The binder covers a patch of helix, strand and loop on a bacterial DUF6883 domain-containing protein, where exposed hydrophobic side chains lie among positively charged ones. The binder is a 124-residue nanobody, with three variable loops, CDR1 to CDR3, on a supporting framework.

Target sequence: MKLPAAERAVIESAKIRDYLLSTSHPVGRFKAPFFASLGYTSANWHRLEADLRDLAISGDTEPGHDSPYGQKYEIRGTLKSPSGKLAEVVTIWIILFGGDVPQFVTAFPGETT

Starting binder sequence: EVQLVESGGGLVRAGGSLRLSCAASLRTLTSSNFLMGWFRQDPGKEREFVAAILWSGGDTSYPDSVKGRFTISKDNARNAVYLQMNNLKPEDTAVYYCAVLRYMSMDKDLQNYWGQGTQVTVSS

The predicted pose of the binder on its target:
């Protein structure tokens, strides 16, 4: 299935700059080396945002566990990174109850096997 | 569903040691892609990151304030994590919380799991 209203998805820039790409964020630091190895940096953070938006539009989407706050969606797909490397990533999105557009929650390396 | 129970808190003199334990029920998690960790909080202050361990791989993370003094460890078979706290200082006084952070995220729209906390008090 496809993410509802994916073309209108919201990604807070702080989640890209201050979490996924931050080596000082308490939990983002477990992910930042992964994105850095693909060529994403604080200077080109817009590229990661754009790549995550493209994944939201084109990716295969599964409904997540129910949340008291909304409907979650999990999207697995391949990033064509700035370094030229291909990497599987999983992204989590939520449409809050009362809302009509997906909001970006997080991304992480996809598990193999 | 995930439930977390902390134990091992108490009163200790500065320079002393404590070992915190967190027993977890993790059966409802379908992926090993999460962190277990410890956070602490004084009343009226922000919750502070203390230690984290990647459940599947065992990589750890510590802030400078506890590095070299605190050690997080895990026992996957018992679904438990531990925090060994050595050379305790009065500024380590806080309520310590065990956590499961799904997808390595603290986002408020994601249902992560927290214990009720255990008090650690370090007297000078």
């Amino acid at each position: 299935m496809k993410l509802p209203a994916a073309e209108r998805a919201v990604i807070e820039s702080a989640k890209i700059r201050d979490y996924l790409l931050s080596t000082s964020h308490p939990v983002g630091r477990f992910k930042a080396p992964f994105f850095a190895s693909l060529g994403y940096t604080s200077a080109n953070w817009h590229r990661l945002e754009a790549d995550l938006r493209d994944l939201a539009i084109s990716g295969d989407t599964e409904p997540g566990h129910d949340s008291p706050y909304g409907q979650k969606y999990e999207i697995r797909g391949t990033l064509k990174s700035p370094s030229g490397k291909l990497a599987e990533v999983v992204t989590i999105w939520i449409i809050l109850f009362g809302g009509d557009v997906p909001q970006f929650v997080t991304a992480f390396p996809g598990e193999t096997t | 569903e995930v439930q977390l129970v902390e134990s091992g808190g108490g009163l200790v003199r500065a320079g002393g040691s404590l070992r915190l334990s967190c027993a977890a029920s993790l059966r409802t998690l379908t992926s090993s892609n999460f962190l277990m960790g410890w956070f602490r909080q004084d009343p009226g202050k922000e919750r502070e990151f203390v230690a984290a361990i990647l459940w599947s791989g065992g990589d750890t993370s510590y802030p400078d304030s506890v590095k070299g003094r605190f050690t997080i460890s895990k026992d996957n078979a018992r679904n438990a994590v531990y925090l060994q706290m050595n050379n305790l200082k009065p500024e380590d006084t806080a309520v310590y919380y065990c956590a499961v952070l799904r997808y390595m995220s603290m986002d408020k729209d994601l249902q992560n799991y927290w214990g009720q906390g255990t008090q650690v008090t370090v007297s000078s």

Numbering runs sequentially along each chain rather than by an antibody scheme. On the target, helices supply K15, Y19 and R29 to K31, loops supply H25 to V27 and S67 to Y69, and strands supply I92, I94, L96, V105, T106 and F108.

All structures and binding changes here are computed, not measured in the lab. Each step edits the binder and compares it with the parent, the best design so far.

## Step 1: D59S

Is the D59S variant a stronger binder?

Result: No, it is predicted to be weaker, and the parent stays. In CDR2, D59 only grazes the target's F30, whereas serine packs against it. The closer contact does not explain the decline, though losing a negative charge near the target's R29 might.

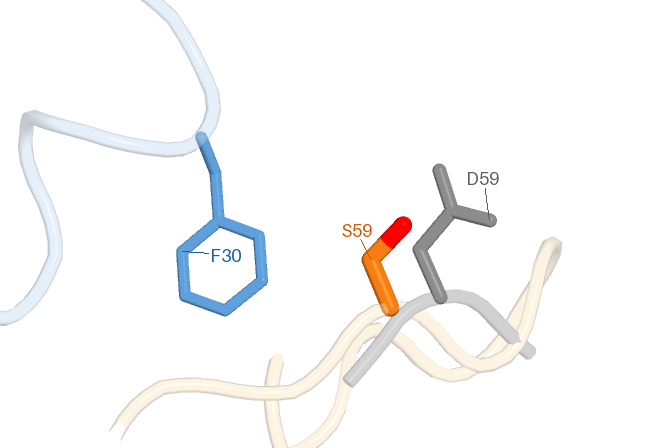
D59S beside the target's F30, with the old side chain gray, the new one orange and target residues blue. Throughout, dashed lines are the polar contacts of just the one model drawn; only those that persist from model to model count as bonds in the text.

## Step 2: D107T

Is my colleague right that D107T binds more poorly than the parent?

Result: Yes, according to the prediction, so the edit is dropped. D107 in CDR3 forms a salt bridge with the target's K15 and rests against its V105. The variant cannot be placed reliably, plausibly because neutral threonine cannot replace that charge pairing.

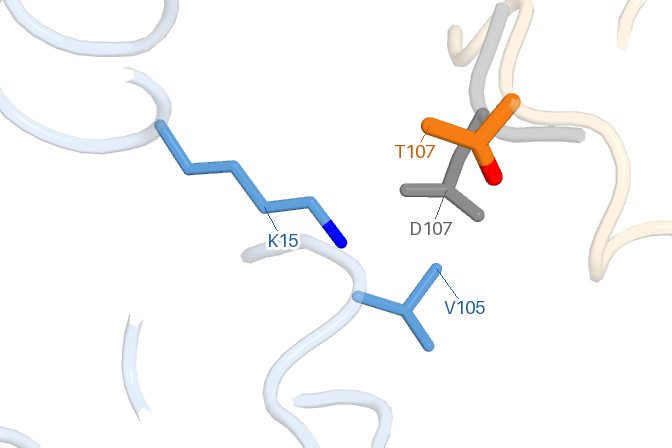
D107T with the target's K15 and V105.

## Step 3: D109S

Would D109S bind more weakly than the parent, or more strongly?

Result: More strongly, the model suggests, and D109S is carried forward. In CDR3, D109 lies against the target's I94 and L96. Serine keeps the I94 contact, leaves L96 and gains a backbone hydrogen bond to the target's S67. Removing a charge from this hydrophobic surface probably helps, since aspartate is costly to strip of water.

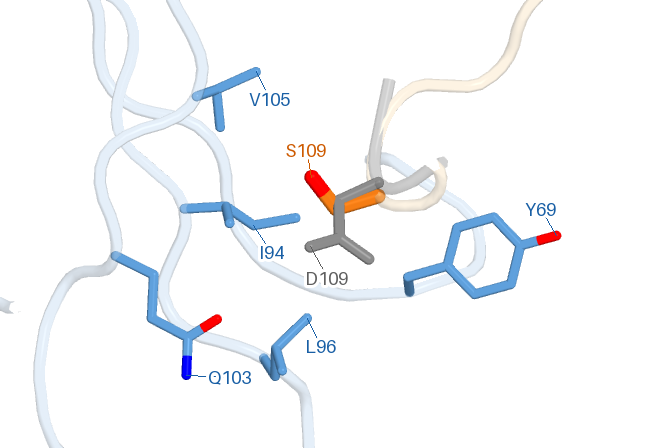
D109S with the target's Y69, I94, L96, Q103 and V105.

## Step 4: K108R

If K108R were the only difference from the parent, would binding remain the same?

Result: Yes, predicted binding is about the same, and the parent stays. Lysine and arginine at this CDR3 position both just brush the target's Y69. The swap preserves the charge at a site that appears to contribute little.

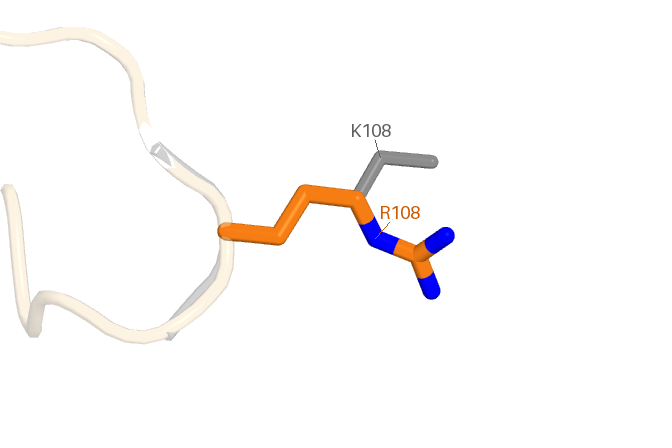
K108R, with no target residue near enough to be drawn.

## Step 5: S61G

If we make S61G, do we lose affinity?

Result: No, we gain predicted affinity, and S61G joins the parent. S61 in CDR2 hydrogen-bonds to the target's R29 and presses against R29 and F30, while glycine hardly reaches either. Lost contacts do not explain a gain, but glycine's small size or flexibility may let the neighbouring backbone settle better.

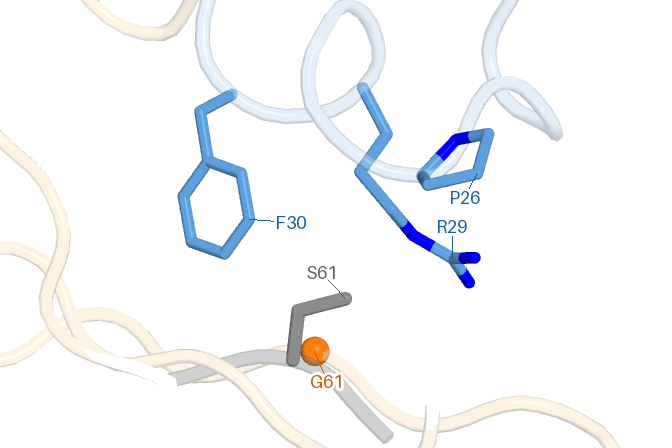
S61G with the target's P26, R29 and F30.

## Step 6: L54T and D59L

Is the variant with L54T and D59L a stronger binder?

Result: No, it is computed to be weaker, and neither edit is kept. Both CDR2 positions go from skimming the target's F30 to packing against it. However, the binder shifts, and its M104 loses a backbone hydrogen bond to the target's K31. This step alone cannot assign blame to either edit.

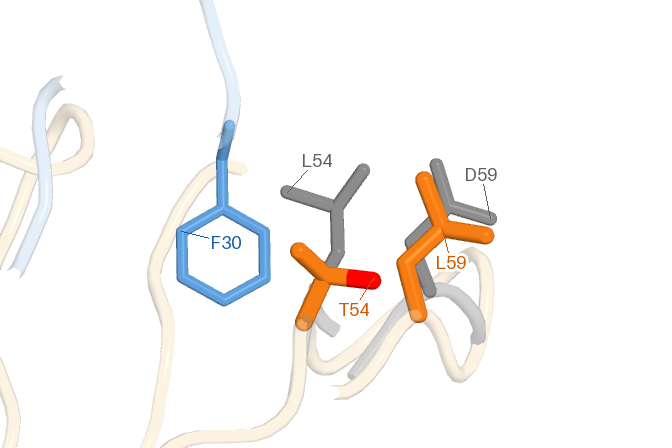
L54T and D59L beside the target's F30.

## Step 7: D59L

Does D59L alone bind more poorly than the parent, as my colleague thinks?

Result: Yes, predicted binding is far weaker, and the parent stays. Leucine again meets the target's F30, and the binder again moves. In CDR1, N33 leaves the target's F108 and L35 leaves its V27, while the binder's R102 moves away from the like-charged target K72. One hydrophobic contact seems to come at the expense of the wider fit. The milder loss in step 6 suggests that L54T partly cushions this edit.

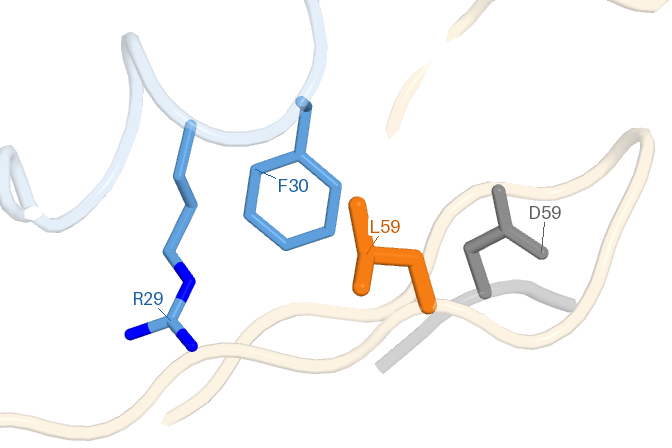
D59L with the target's R29 and F30.

## Step 8: M104I

Would M104I make binding weaker or stronger?

Result: Weaker, by the model's estimate, so the parent keeps methionine. Both residues at this CDR3 position form backbone hydrogen bonds to the target's Y19 and K31 and lie against K31. Isoleucine adds contact with the target's V27, but the binder's S109 loses its packing on I94. The branched side chain may fit these surroundings only by displacing the rest of the loop.

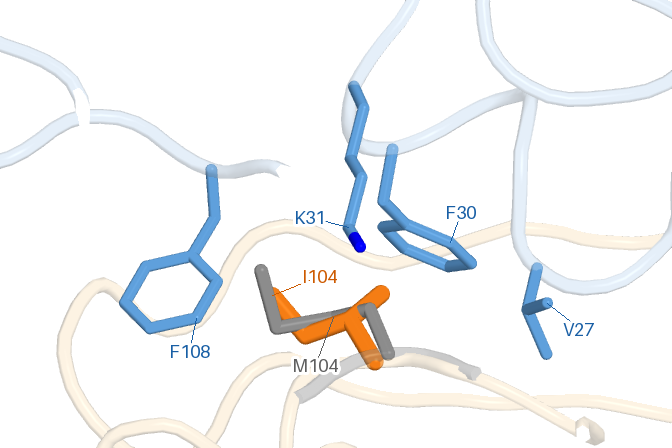
M104I with the target's V27, F30, K31 and F108.

## Step 9: S105L

With S105L as the only change, would binding stay the same?

Result: No, it is expected to fall sharply, and the edit is discarded. S105 in CDR3 sits against the target's T106. With leucine, no dependable binding arrangement emerges, which suggests too little room for a bulky hydrophobic side chain.

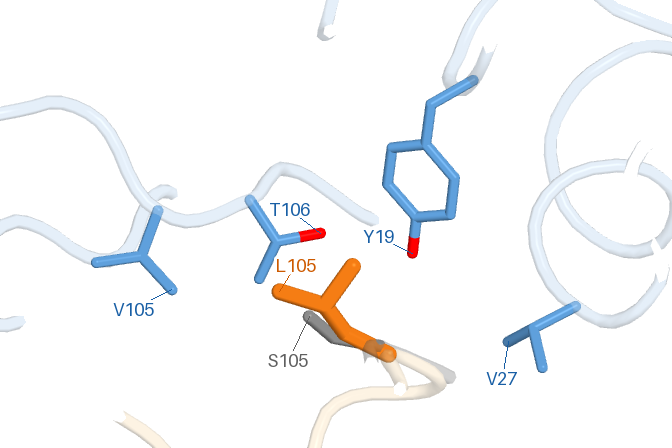
S105L with the target's Y19, V27, V105 and T106.

## Step 10: L35A and M104I

If we make L35A and M104I together, do we lose affinity?

Result: No, predicted affinity rises greatly, and both edits enter the parent. L35 in CDR1 covers the target's V27 and F30, whereas alanine only grazes V27. I104 now packs against V27, F30 and K31, keeping the backbone hydrogen bond to Y19 but not the one to K31. The binder's M106 moves from V27 to P26, its Q111 gains contact with P68, and its N33 leaves F108.

This variant differs from that of step 8 only by L35A, so alanine probably frees space that isoleucine can use. L35A is not tested without M104I.

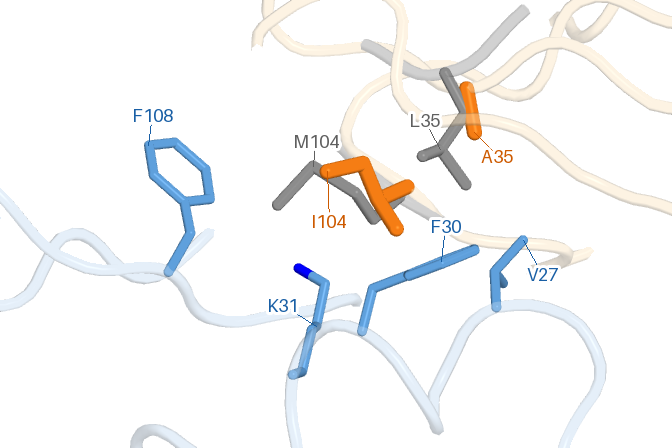
L35A and M104I with the target's V27, F30, K31 and F108.

## Step 11: A35L and S109G

Does combining A35L with S109G give a stronger binder?

Result: No, the prediction is for a much weaker one, and both edits are dropped. Leucine reclaims the target's V27 and F30, and the binder's I104 loses F30, consistent with competition for space. Earlier contacts return: binder N33 with F108, M106 with V27 instead of P26, and the I104 backbone with K31. G109 keeps the backbone hydrogen bond to the target's S67 but loses the I94 packing. Either edit could contribute to the decline.

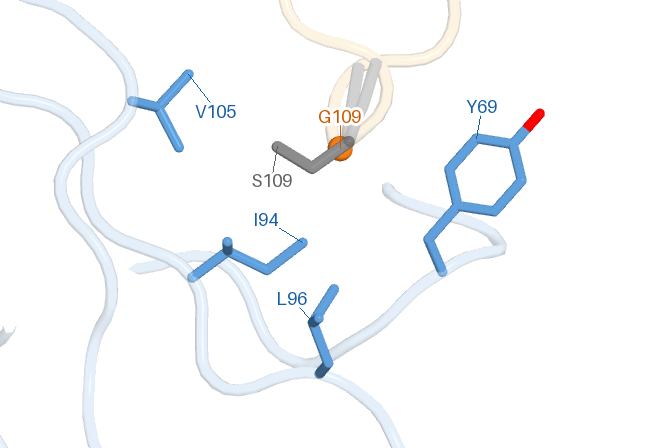
S109G with the target's Y69, I94, L96 and V105.

## Step 12: S109G

My colleague expects S109G alone to bind more poorly than the parent. Is that so?

Result: Yes, far more poorly in the model, so serine stays. The variant has no reliable placement on the target. Glycine removes the side chain that meets the target's I94 and may also loosen CDR3. This edit is damaging even without A35L.

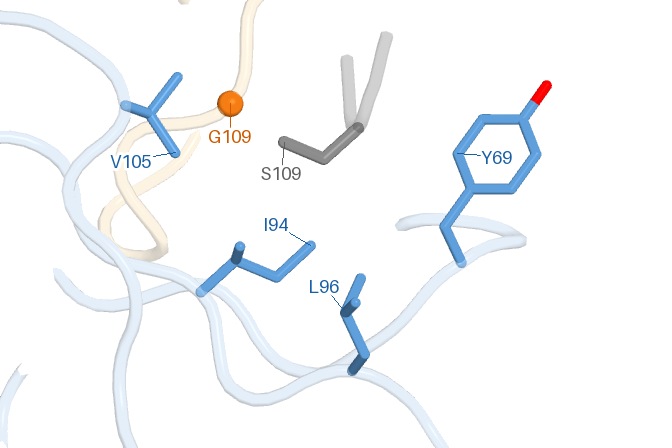
S109G laid onto the parent's pose, with the target's Y69, I94, L96 and V105.

## Step 13: S109N

Would S109N bind more weakly or more strongly than the parent?

Result: Much more weakly, as computed, and the parent stays. Again the model finds no convincing complex. Asparagine resembles the original aspartate in size, and its polar amide may sit badly against the target's I94. Serine seems to offer enough side chain to make contact without crowding.

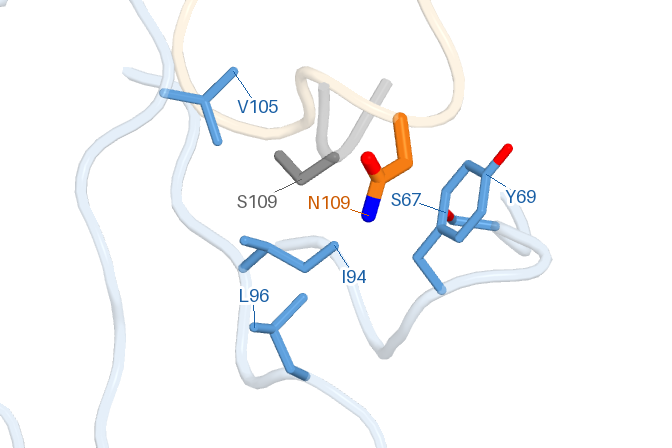
S109N laid onto the parent's pose, with the target's S67, Y69, I94, L96 and V105.

## Step 14: I104P

If I104P were the only change, would binding hold steady?

Result: No, a large decrease is predicted, and isoleucine is retained. I104 bonds through its backbone to the target's Y19 and covers V27, F30 and K31. Proline lacks a backbone NH, restricts the loop and has less reach, any of which could explain why the variant's position is uncertain.

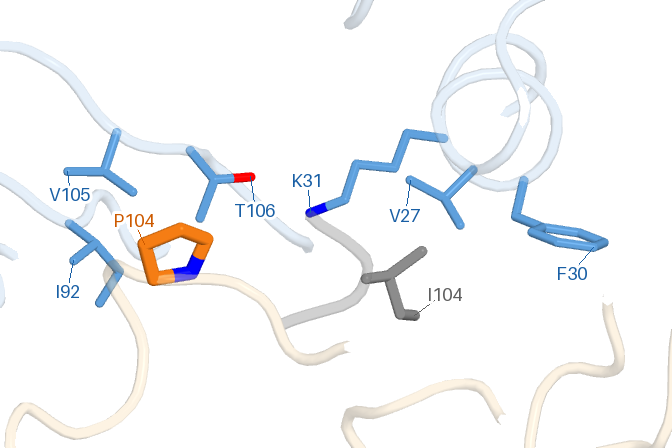
I104P laid onto the parent's pose, with the target's V27, F30, K31, I92, V105 and T106.

## Step 15: A35P

Do we lose affinity with A35P?

Result: Yes, modelled affinity falls steeply, and alanine stays. A35 has only marginal contact with the target's V27, yet the proline variant yields no trustworthy pose. The likelier cause is distortion of the binder's backbone at the end of CDR1.

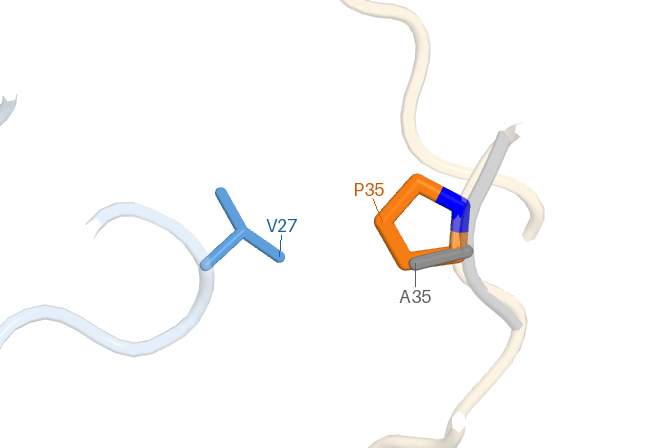
A35P laid onto the parent's pose, with the target's V27.

## Step 16: Q111I

Is the Q111I variant a stronger binder?

Result: No, it is predicted to be far weaker and is set aside. Q111 in CDR3 rests on the target's P68, whereas isoleucine merely brushes Y69. The binder's A52 leaves F30, its M106 leaves P26, and a backbone hydrogen bond to R29 passes from its Y62 to its T60. New contacts, binder N33 with F108 and F49 with V27, apparently do not compensate. Glutamine's reach may help seat the whole binder.

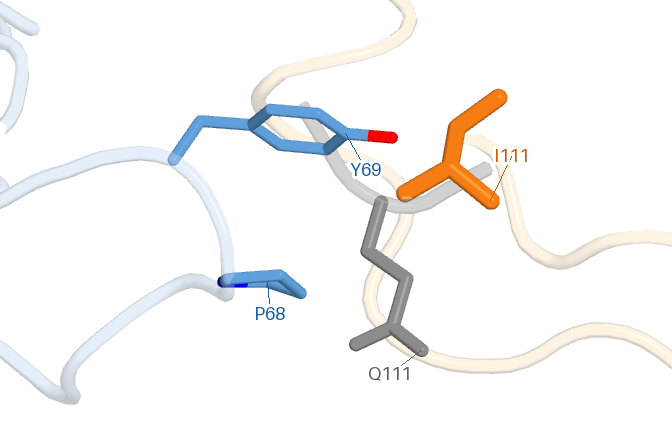
Q111I with the target's P68 and Y69.

## Step 17: D59V and G61S

Is my colleague right that D59V with G61S binds more poorly than the parent?

Result: Yes, predicted binding is far poorer, and neither edit is kept. In this parent, D59 packs against the target's F30, and G61 lightly touches R29 and F30. The variant cannot be positioned with confidence. Both changes run against earlier preferences in CDR2, but their effects cannot be separated here.

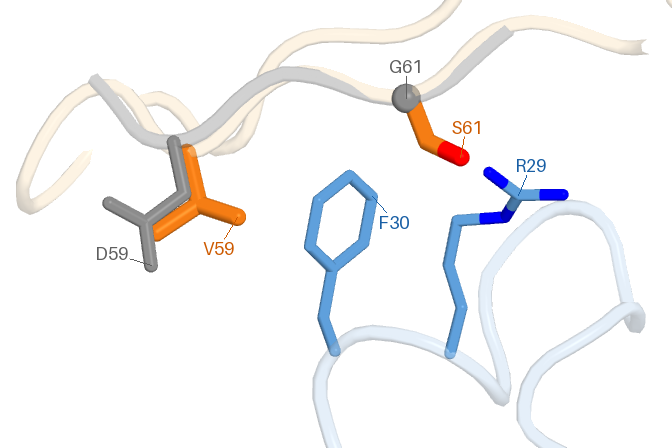
D59V and G61S laid onto the parent's pose, with the target's R29 and F30.

## The best design

The best design comes from step 10 and carries L35A, S61G, M104I and D109S. Its interface is modelled with confidence, and it is predicted to bind far better than the start.

Final binder sequence: EVQLVESGGGLVRAGGSLRLSCAASLRTLTSSNFAMGWFRQDPGKEREFVAAILWSGGDTGYPDSVKGRFTISKDNARNAVYLQMNNLKPEDTAVYYCAVLRYISMDKSLQNYWGQGTQVTVSS

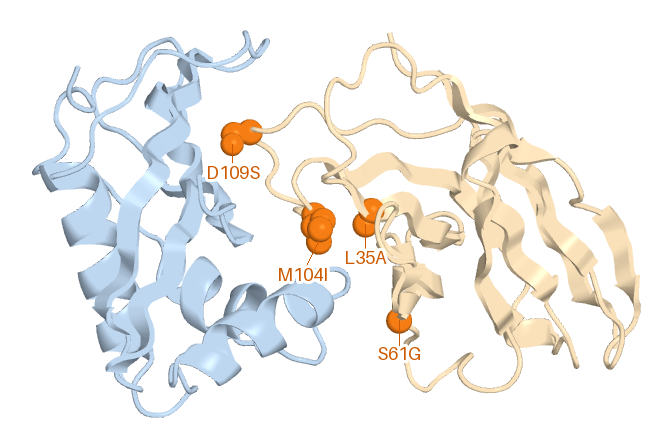
The whole final complex, with the target pale blue, the binder pale orange and side chains that differ from the start as orange spheres.

## What this target wants

The predictions favor an interface carried largely by CDR3. Binder position 104 suits isoleucine against the target's V27, F30 and K31, provided a small alanine at 35 leaves room. They also favor aspartate at 107 to pair with the target's K15, small serines at 105 and 109 against T106 and I94, and glutamine at 111 against P68. Position 108 accepts lysine or arginine.

Around the target's R29 and F30, the predictions favor aspartate at binder position 59 and glycine at 61. The binder's A52 and L54 also meet F30, its F49 and M106 cover P26, and its Y103 rests on F108, though none of these is tested alone.

The modelled outcomes argue against proline at 35 or 104, leucine at 59, 105 or beside I104 at 35, isoleucine at 111, and glycine, asparagine or aspartate at 109. They also discourage removing the negative charge at 59 or 107. On this surface, the predictions favor side chains that fit together over simply adding hydrophobic contact.